# Fitting an antibody to L-dopachrome isomerase

An arginine in a loop of L-dopachrome isomerase from Dikarya marks this site, flanked by helices bearing both charged and hydrophobic side chains. The binder is an antibody Fv.

Target sequence, possibly a single domain: MPFLELLTNATLSREQSKELALSLSKTASEILRKPEALISVRVQANEVLTFAGTHDPCFQLRITSLGNLKPDNTILFSKAFADFLKIKIGVENDRGYIVFSDPGYKGTTGAELWGSKHE

Starting design: VH: EVQLVQSGAEVKKPGSSVKVSCKASGGTFRRYTYSWVRQAPGQGLEWMGGINGELGTANYAQKFQGRVTITADESTSTAYMELSSLRSEDTAVYYCARDDNGEVGLASWGQGTLVTVSS VL: NFMLTQPHSVSESPGKTVTISCTRSSGDIRIASVYWYQQRPGSAPTTVIYRDDKRPSGVPDRFSGSIDSSSNSASLTISGLKTEDEADYYCQSRDLLLDVYVFGGGTKLTVL

A model of the two together, with the target as the first chain:
């Protein structure tokens, strides 16, 4: 059940951020092989962010996905996502981090969150 | 159930334009992307462009950039494709198709619209 | 953007197995999902494989899809061929940078 969190200091209007969120959602569906109906995307543009000690355009992208984050896949996926961001928002693909996380089959819904079972 | 119903066949002269409609029933129009794919007699499928139903943003194959305009009217649940400067090689069946948000791809197709360009 | 190359035609007898290849010309085949469509004469295409190797509801399990990274290709395999499988088959993927759909040239399957 993928969710993506993009943080960037790139300047985007609210409409541009909506367009980016939907474009990233469809792109993630194709890269991760997950149905878009299961994907959630958060875009935080216009933030204070640095990379390598400067405020030049940069990003952080966190990708949480189940069952498809093998090491050789994530190298390929990270390049694909970085290239996407360079095209879409003009941030150089070497000025950010892409972090993949597989939480296991826990926390995919609120009712199944690991910490929600007190009994 | 989704149905895509296209406008009827057209005969056009070289240099003119054609506008094909695609009315969607079933489901919420703005939740999907609608593609236009053509097929010349005896030839393969050729993607022309598509439109996002939520934002109304269109994108085009490079080959058709400048000659094709894809629009949508959410109030009538109808997508449109207009091809200008028609040539004899534009004779084809033109399909609209709905992307199912990354589940089964182009899942629903219209019946096709034959456009014949003859002098 | 890239091209997807398929054989122009393949043929095989009922009950046998065929494999239709789909080779990507540039970029890694594993970047984006691969889809396969079946088109019978006079009809619109229908999906037979999505996301590389998944079947939509109603598609027989004798249809299967695979990815071969070493040849940079996808394949559609149809086992237990039936005469109703005679159709044109198209692979499709996306150029994620240009946000465009790319179809293969199509393969005519004849069942003799």
């Amino acid at each position: 059940m993928p969710f993506l969190e993009l943080l960037t200091n790139a300047t985007l209007s609210r409409e541009q951020s909506k367009e980016l969120a939907l474009s990233l959602s469809k792109t993630a569906s194709e890269i991760l092989r997950k149905p878009e109906a299961l994907i959630s995307v958060r875009v935080q543009a216009n933030e204070v962010l640095t990379f390598a000690g400067t405020h030049d355009p940069c990003f952080q992208l966190r990708i949480t996905s189940l069952g498809n984050l093998k090491p050789d896949n994530t190298i390929l996926f990270s390049k694909a996502f970085a290239d996407f961001l360079k095209i879409k928002i003009g941030v150089e693909n070497d000025r950010g981090y892409i972090v993949f996380s597989d939480p296991g089959y826990k926390g995919t819904t609120g009712a199944e969150l690991w910490g929600s079972k007190h009994e | 159930e989704v149905q895509l119903v296209q406008s009827g066949a057209e005969v056009k002269k070289p240099g003119s334009s054609v506008k094909v409609s695609c009315k969607a029933s079933g489901g919420t129009f703005r939740r999907y992307t609608y593609s236009w794919v053509r097929q010349a007699p005896g030839q393969g499928l050729e993607w022309m462009g598509g439109i996002n139903g939520e934002l109304g943003t269109a994108n085009y194959a490079q080959k058709f950039q400048g000659r094709v305009t894809i629009t949508a009217d959410e109030s009538t649940s109808t997508a449109y494709m207009e091809l200008s400067s028609l040539r004899s090689e534009d004779t084809a069946v033109y399909y609209c198709a709905r992307d199912d948000n990354g589940e089964v791809g182009l899942a629903s197709w219209g019946q096709g619209t034959l456009v014949t360009v003859s002098s | 953007n890239f091209m997807l190359t398929q054989p122009h035609s393949v043929s095989e007898s009922p009950g046998k197995t065929v494999t239709i290849s789909c080779t990507r010309s540039s970029g890694d085949i594993r970047i984006a999902s691969v889809y396969w469509y079946q088109q019978r004469p006079g009809s619109a295409p229908t999906t037979v494989i999505y996301r590389d190797d998944k079947r939509p509801s109603g598609v027989p399990d004798r249809f299967s899809g695979s990815i071969d990274s070493s040849s940079n290709s996808a394949s559609l395999t149809i086992s237990g061929l039936k005469t109703e499988d005679e159709a044109d088959y198209y692979c499709q993927s996306r150029d994620l940078l240009l946000d465009v759909y790319v179809f293969g040239g199509g393969t005519k399957l004849t069942v003799l």

Every structure here, and every gain, loss or unchanged result, is computed rather than measured. Binder residues carry H: for the heavy chain or L: for the light, and unprefixed residues belong to the target. Numbering runs sequentially along each chain.

Initially, CDR-L1 offers its backbone to R33, the loop arginine, while L:D52 forms a salt bridge with it. Each variant is made from the best design so far, called the template, and compared with it.

## 1. L:S33->K

Problem: What happens when L:S33->K puts a long, positive side chain into CDR-L1?

Solution: The modelled interaction gets much weaker. Serine hydrogen-bonds to both the backbone and side chain of E30. Lysine might seem a natural partner for that glutamate, but the variant cannot be placed reliably on the target, perhaps because lysine lacks room. The template stays.

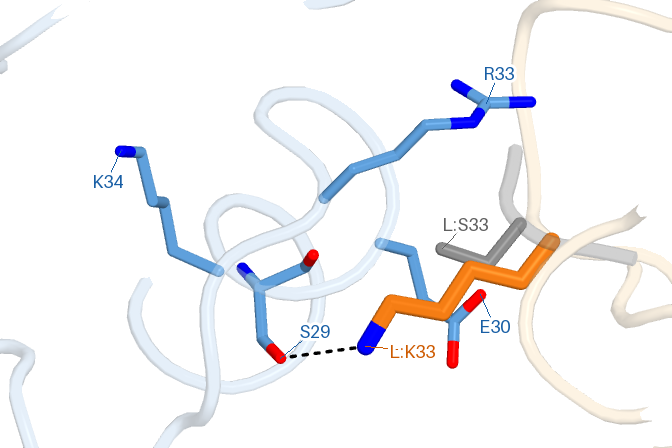
L:S33->K beside S29, E30, R33 and K34, with the old side chain gray, the new one orange and target residues blue. Only one of the repeated predictions is pictured each time, with dashes for its possible hydrogen bonds; the text goes by what most predictions agree on, which may be fewer bonds.

## 2. L:L96->F

Problem: How does an aromatic ring in CDR-L3, L:L96->F, fare?

Solution: The modelled interaction is about as strong as before. Leucine rests against T27, E30 and I31, and phenylalanine exchanges the E30 contact for F84. This helical surface apparently accepts either hydrophobic shape. The template keeps leucine.

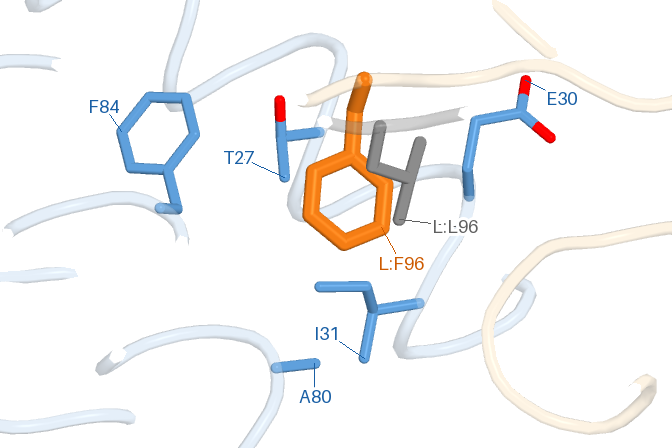
L:L96->F with T27, E30, I31, A80 and F84.

## 3. H:G105->S/L:S33->A

Problem: H:G105->S/L:S33->A adds a hydroxyl in CDR-H3 and removes one in CDR-L1. What follows?

Solution: The modelled interaction gets stronger. Alanine gives up serine's hydroxyl but still bonds to E30 through its backbone, and it now lies against R33. Neither glycine nor serine at H:105 touches the target consistently. A snug methyl group is a plausible explanation, although neither replacement is tested alone. Both enter the template.

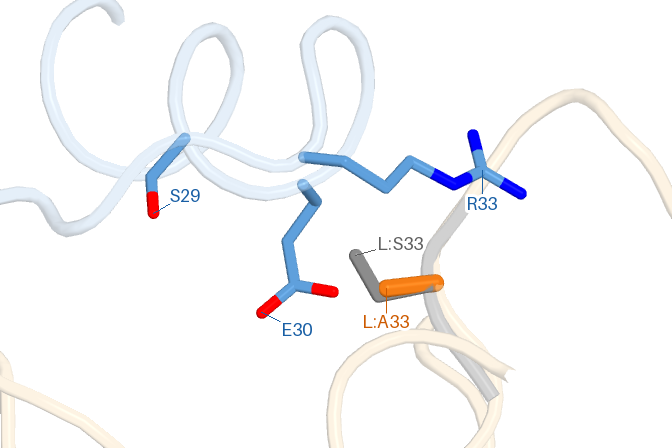
L:S33->A with S29, E30 and R33.

## 4. L:I29->R/L:R94->L

Problem: What comes of adding an arginine to CDR-L1 and removing one from CDR-L3 with L:I29->R/L:R94->L?

Solution: The pair weakens the modelled interaction. Either residue at L:29 only grazes R33. Leucine at L:94 still meets K26 and E30 and removes a positive charge close to K26, yet the backbone-to-backbone hydrogen bond between L:A33 and E30 disappears. That loss may outweigh any relief from repulsion, but either replacement could be responsible. Neither is kept.

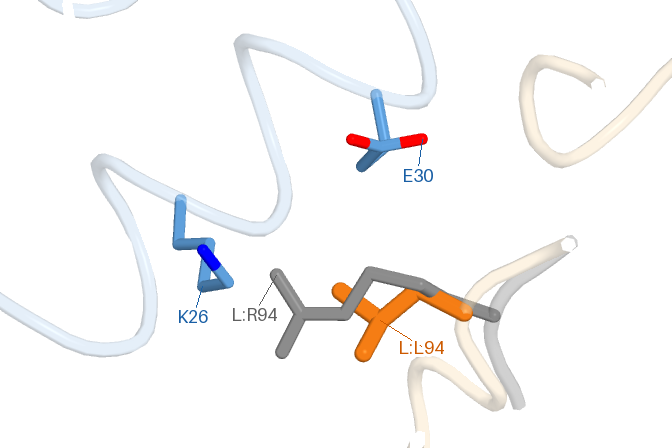
L:R94->L with K26 and E30.

## 5. H:T57->N/H:D99->K

Problem: H:T57->N/H:D99->K alters a polar CDR-H2 residue and reverses a CDR-H3 charge. What is the effect?

Solution: A weaker modelled interaction results. In the template, H:T57 touches E19 and H:D99 forms a salt bridge with K26. Asparagine finds no lasting contact, while lysine pairs with E36 instead. The new bridge seems not to repay the combined losses, and the template stands.

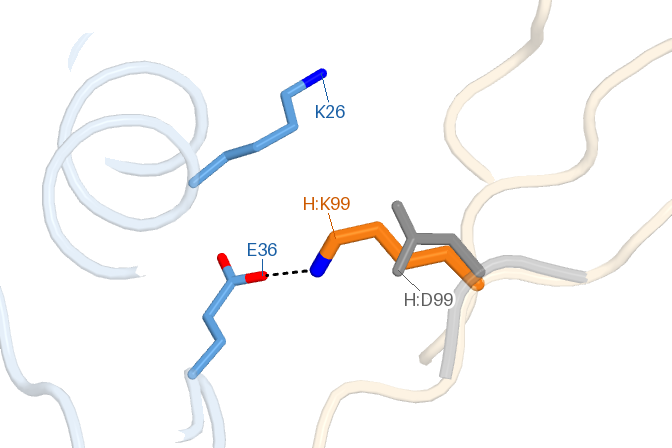
H:D99->K with K26 and E36.

## 6. L:A33->Q

Problem: How does CDR-L1 respond to a longer, neutral side chain, L:A33->Q?

Solution: The modelled interaction gets weaker. Glutamine reaches the backbone of S29 and lies against E30 and R33, but alanine's backbone-to-backbone bond with E30 is gone. Nearby, L:Y35 loses its packing against E30, and L:R51 its hydrogen bond to the R33 backbone. The extra bulk probably unsettles its neighbours, so alanine remains.

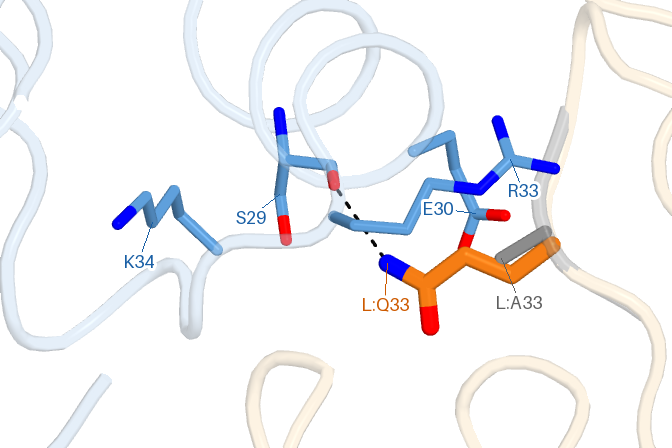
L:A33->Q with S29, E30, R33 and K34.

## 7. L:R51->Y

Problem: What does trading a charge for a ring in CDR-L2, L:R51->Y, do?

Solution: It makes the modelled interaction stronger. Arginine contacts R33 and P35 and bonds to the R33 backbone. Tyrosine lies along R33, K34 and P35 and bonds to the K34 backbone instead. Elsewhere, H:N101 gains contact with A37, while L:A33 loses its bond to the E30 side chain. A neutral ring likely suits this positive, proline-containing loop better than another positive charge. Tyrosine joins the template.

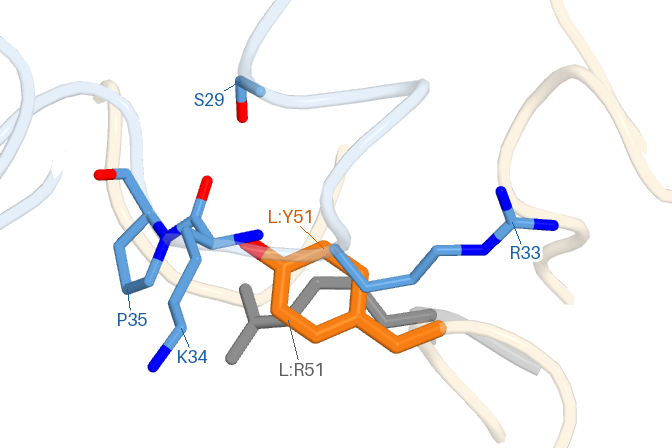
L:R51->Y with S29, R33, K34 and P35.

## 8. H:L55->I/L:I31->P

Problem: H:L55->I/L:I31->P moves a side-chain branch in CDR-H2 and puts proline in CDR-L1. How does the variant compare?

Solution: Its modelled interaction is weaker. H:I55 keeps E19 and L22 but loses K18. L:P31 retains its contacts with R33, L76 and A80 and adds I31 and F77. Other contacts form with E19, L22 and N73, but H:N101 no longer nestles against E36 and A37, nor L:D28 against L76. The contacts alone do not explain why this trade is unfavorable. Both replacements are dropped.

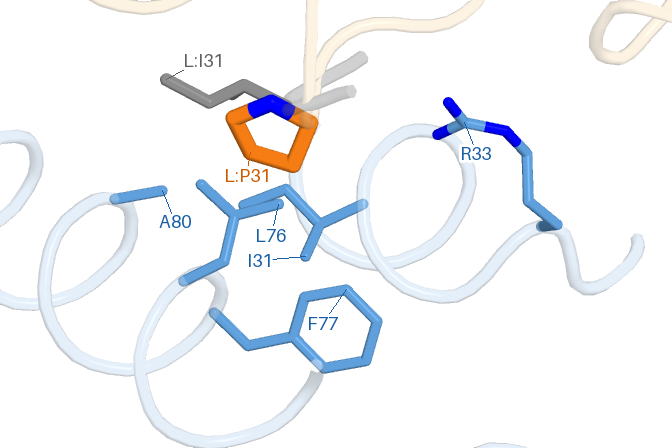
L:I31->P with the target's I31, R33, L76, F77 and A80.

## 9. H:G102->E/L:Y51->I

Problem: What results from an acid in CDR-H3 and a branched side chain in CDR-L2, H:G102->E/L:Y51->I?

Solution: The modelled interaction weakens sharply. Isoleucine keeps R33 but loses tyrosine's contacts with K34 and P35, including the hydrogen bond. L:A33 regains a bond to E30 but stops resting on R33. H:102 only brushes the target before and after. Poorer coverage of the target loop is a likely cause, though losing glycine's flexibility may also matter. The template is unchanged.

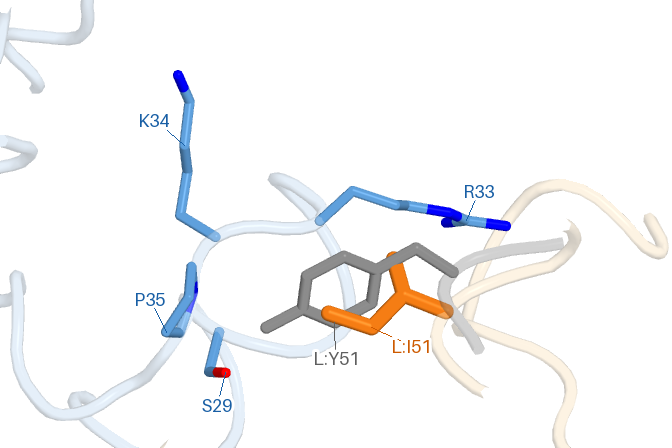
L:Y51->I with S29, R33, K34 and P35.

## 10. L:A33->D

Problem: How does a short acidic side chain in CDR-L1, L:A33->D, perform?

Solution: The modelled interaction becomes far weaker. Alanine bonds to the E30 backbone and touches R33, whereas the aspartate variant yields no dependable arrangement of the complex. Repulsion from E30 may contribute, but the lysine and glutamine results suggest that size is the shared difficulty. Alanine stays.

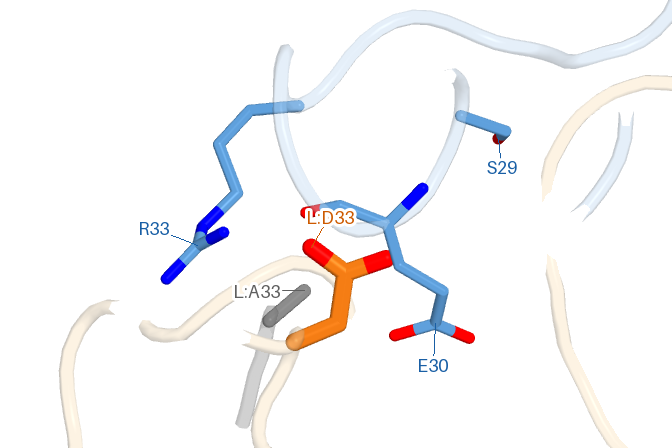
L:A33->D with S29, E30 and R33.

## 11. L:A32->D

Problem: What about aspartate one position earlier, L:A32->D?

Solution: Here the modelled interaction gets much weaker. Alanine's backbone hydrogen-bonds to R33, while aspartate hardly reaches that arginine and forms no salt bridge. L:A33 also loses its backbone bond with E30, and H:N101 its packing against E36 and A37. The replacement appears to disturb how the binder sits, and it is not kept.

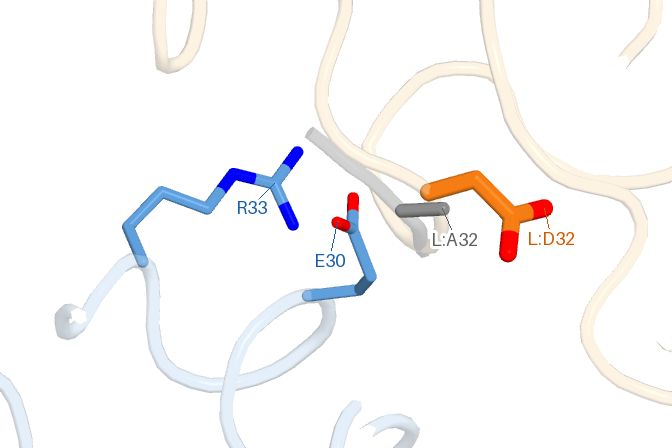
L:A32->D with E30 and R33.

## 12. L:Y51->R/L:L97->S

Problem: L:Y51->R/L:L97->S restores the CDR-L2 arginine and puts a small polar residue in CDR-L3. What happens?

Solution: A far weaker modelled interaction follows. Arginine returns to R33 and P35, giving up K34. Serine merely skims I87, where leucine covers D83, F84 and I87, and H:N101 loses packing against E36. The drop seems larger than undoing variant 7 would explain, suggesting that leucine's hydrophobic contact matters too. The template keeps both its residues.

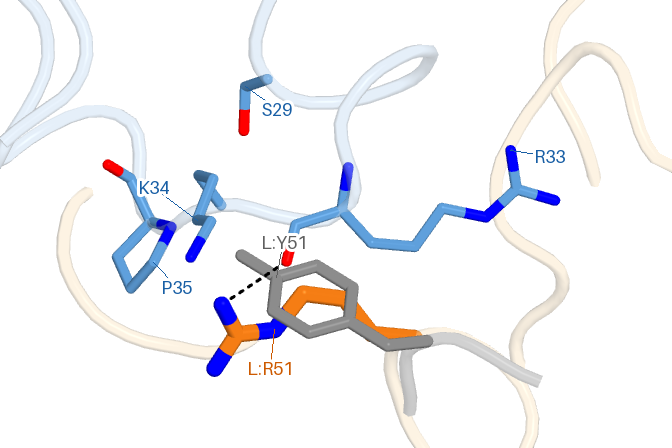
L:Y51->R with S29, R33, K34 and P35.

## 13. L:R94->D

Problem: What does a charge reversal in CDR-L3, L:R94->D, bring?

Solution: It greatly weakens the modelled interaction. Arginine lies against both K26 and E30. Aspartate forms a salt bridge with K26, which L:Y101 now also contacts, but it puts negative charge beside E30. H:L55 loses K18, and H:N101 its packing against A37. Together with variant 4, this suggests that a long, positive side chain near E30 is worth some repulsion from K26. Arginine remains.

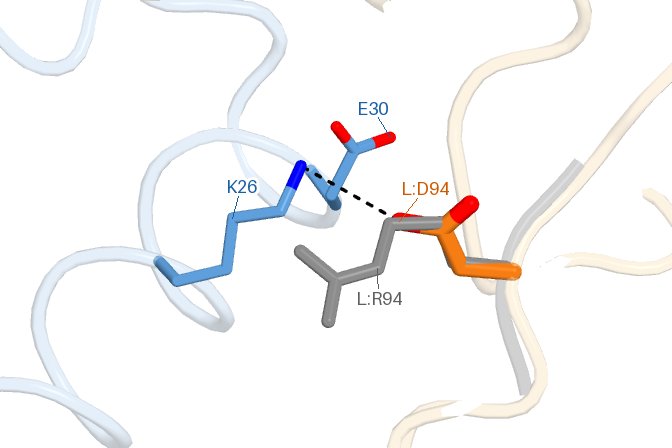
L:R94->D with K26 and E30.

## 14. L:I31->H

Problem: How does a polar ring in CDR-L1, L:I31->H, compare?

Solution: The modelled interaction is essentially unchanged. Histidine touches K79 and A80 instead of L76 and A80. The backbone bond to R33 goes, as does the contact between L:D28 and L76, and it is unclear why these losses cost so little. The template keeps isoleucine.

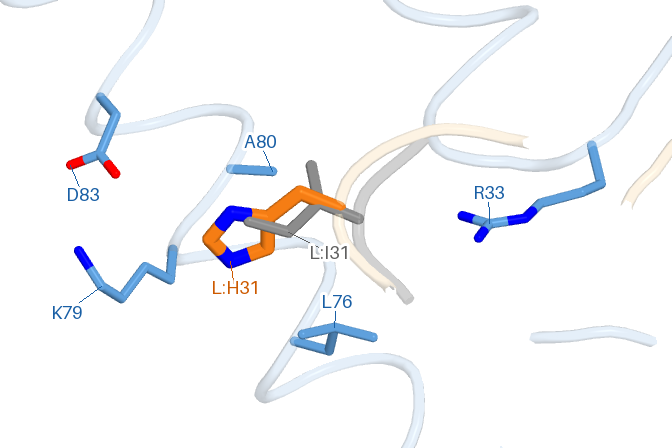
L:I31->H with R33, L76, K79, A80 and D83.

## The resulting design

The best design overall is variant 7: VH: EVQLVQSGAEVKKPGSSVKVSCKASGGTFRRYTYSWVRQAPGQGLEWMGGINGELGTANYAQKFQGRVTITADESTSTAYMELSSLRSEDTAVYYCARDDNGEVSLASWGQGTLVTVSS VL: NFMLTQPHSVSESPGKTVTISCTRSSGDIRIAAVYWYQQRPGSAPTTVIYYDDKRPSGVPDRFSGSIDSSSNSASLTISGLKTEDEADYYCQSRDLLLDVYVFGGGTKLTVL

It carries H:G105->S/L:S33->A/L:R51->Y. Its modelled interaction is much stronger than the starting design's, and its interface is predicted with confidence.

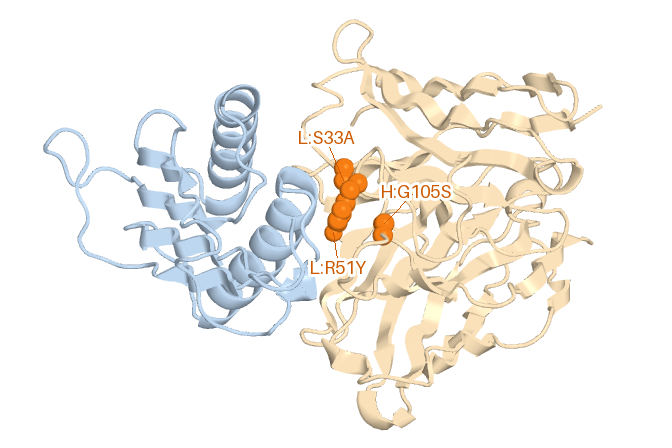
The whole final complex, with the target pale blue, the binder pale orange and side chains that differ from the start as orange spheres.

## What this target wants

The predictions favor a binder that holds R33 with the CDR-L1 backbone and the acid L:D52, with tyrosine at L:51 lying along R33, K34 and P35. They favor small residues at L:32 and L:33, where the best design has alanine.

On the helices, they favor leucine or phenylalanine at L:96, arginine at L:94 and probably leucine at L:97, while L:31 accepts isoleucine or histidine. The heavy chain adds H:L55 against K18, E19 and L22, H:D99 paired with K26, and H:N101 along E36 and A37, though none of these is tested alone.

The predictions disfavor bulk or charge at L:33 and aspartate at L:32 or L:94. They also caution against gaining a salt bridge at the expense of the surrounding contacts.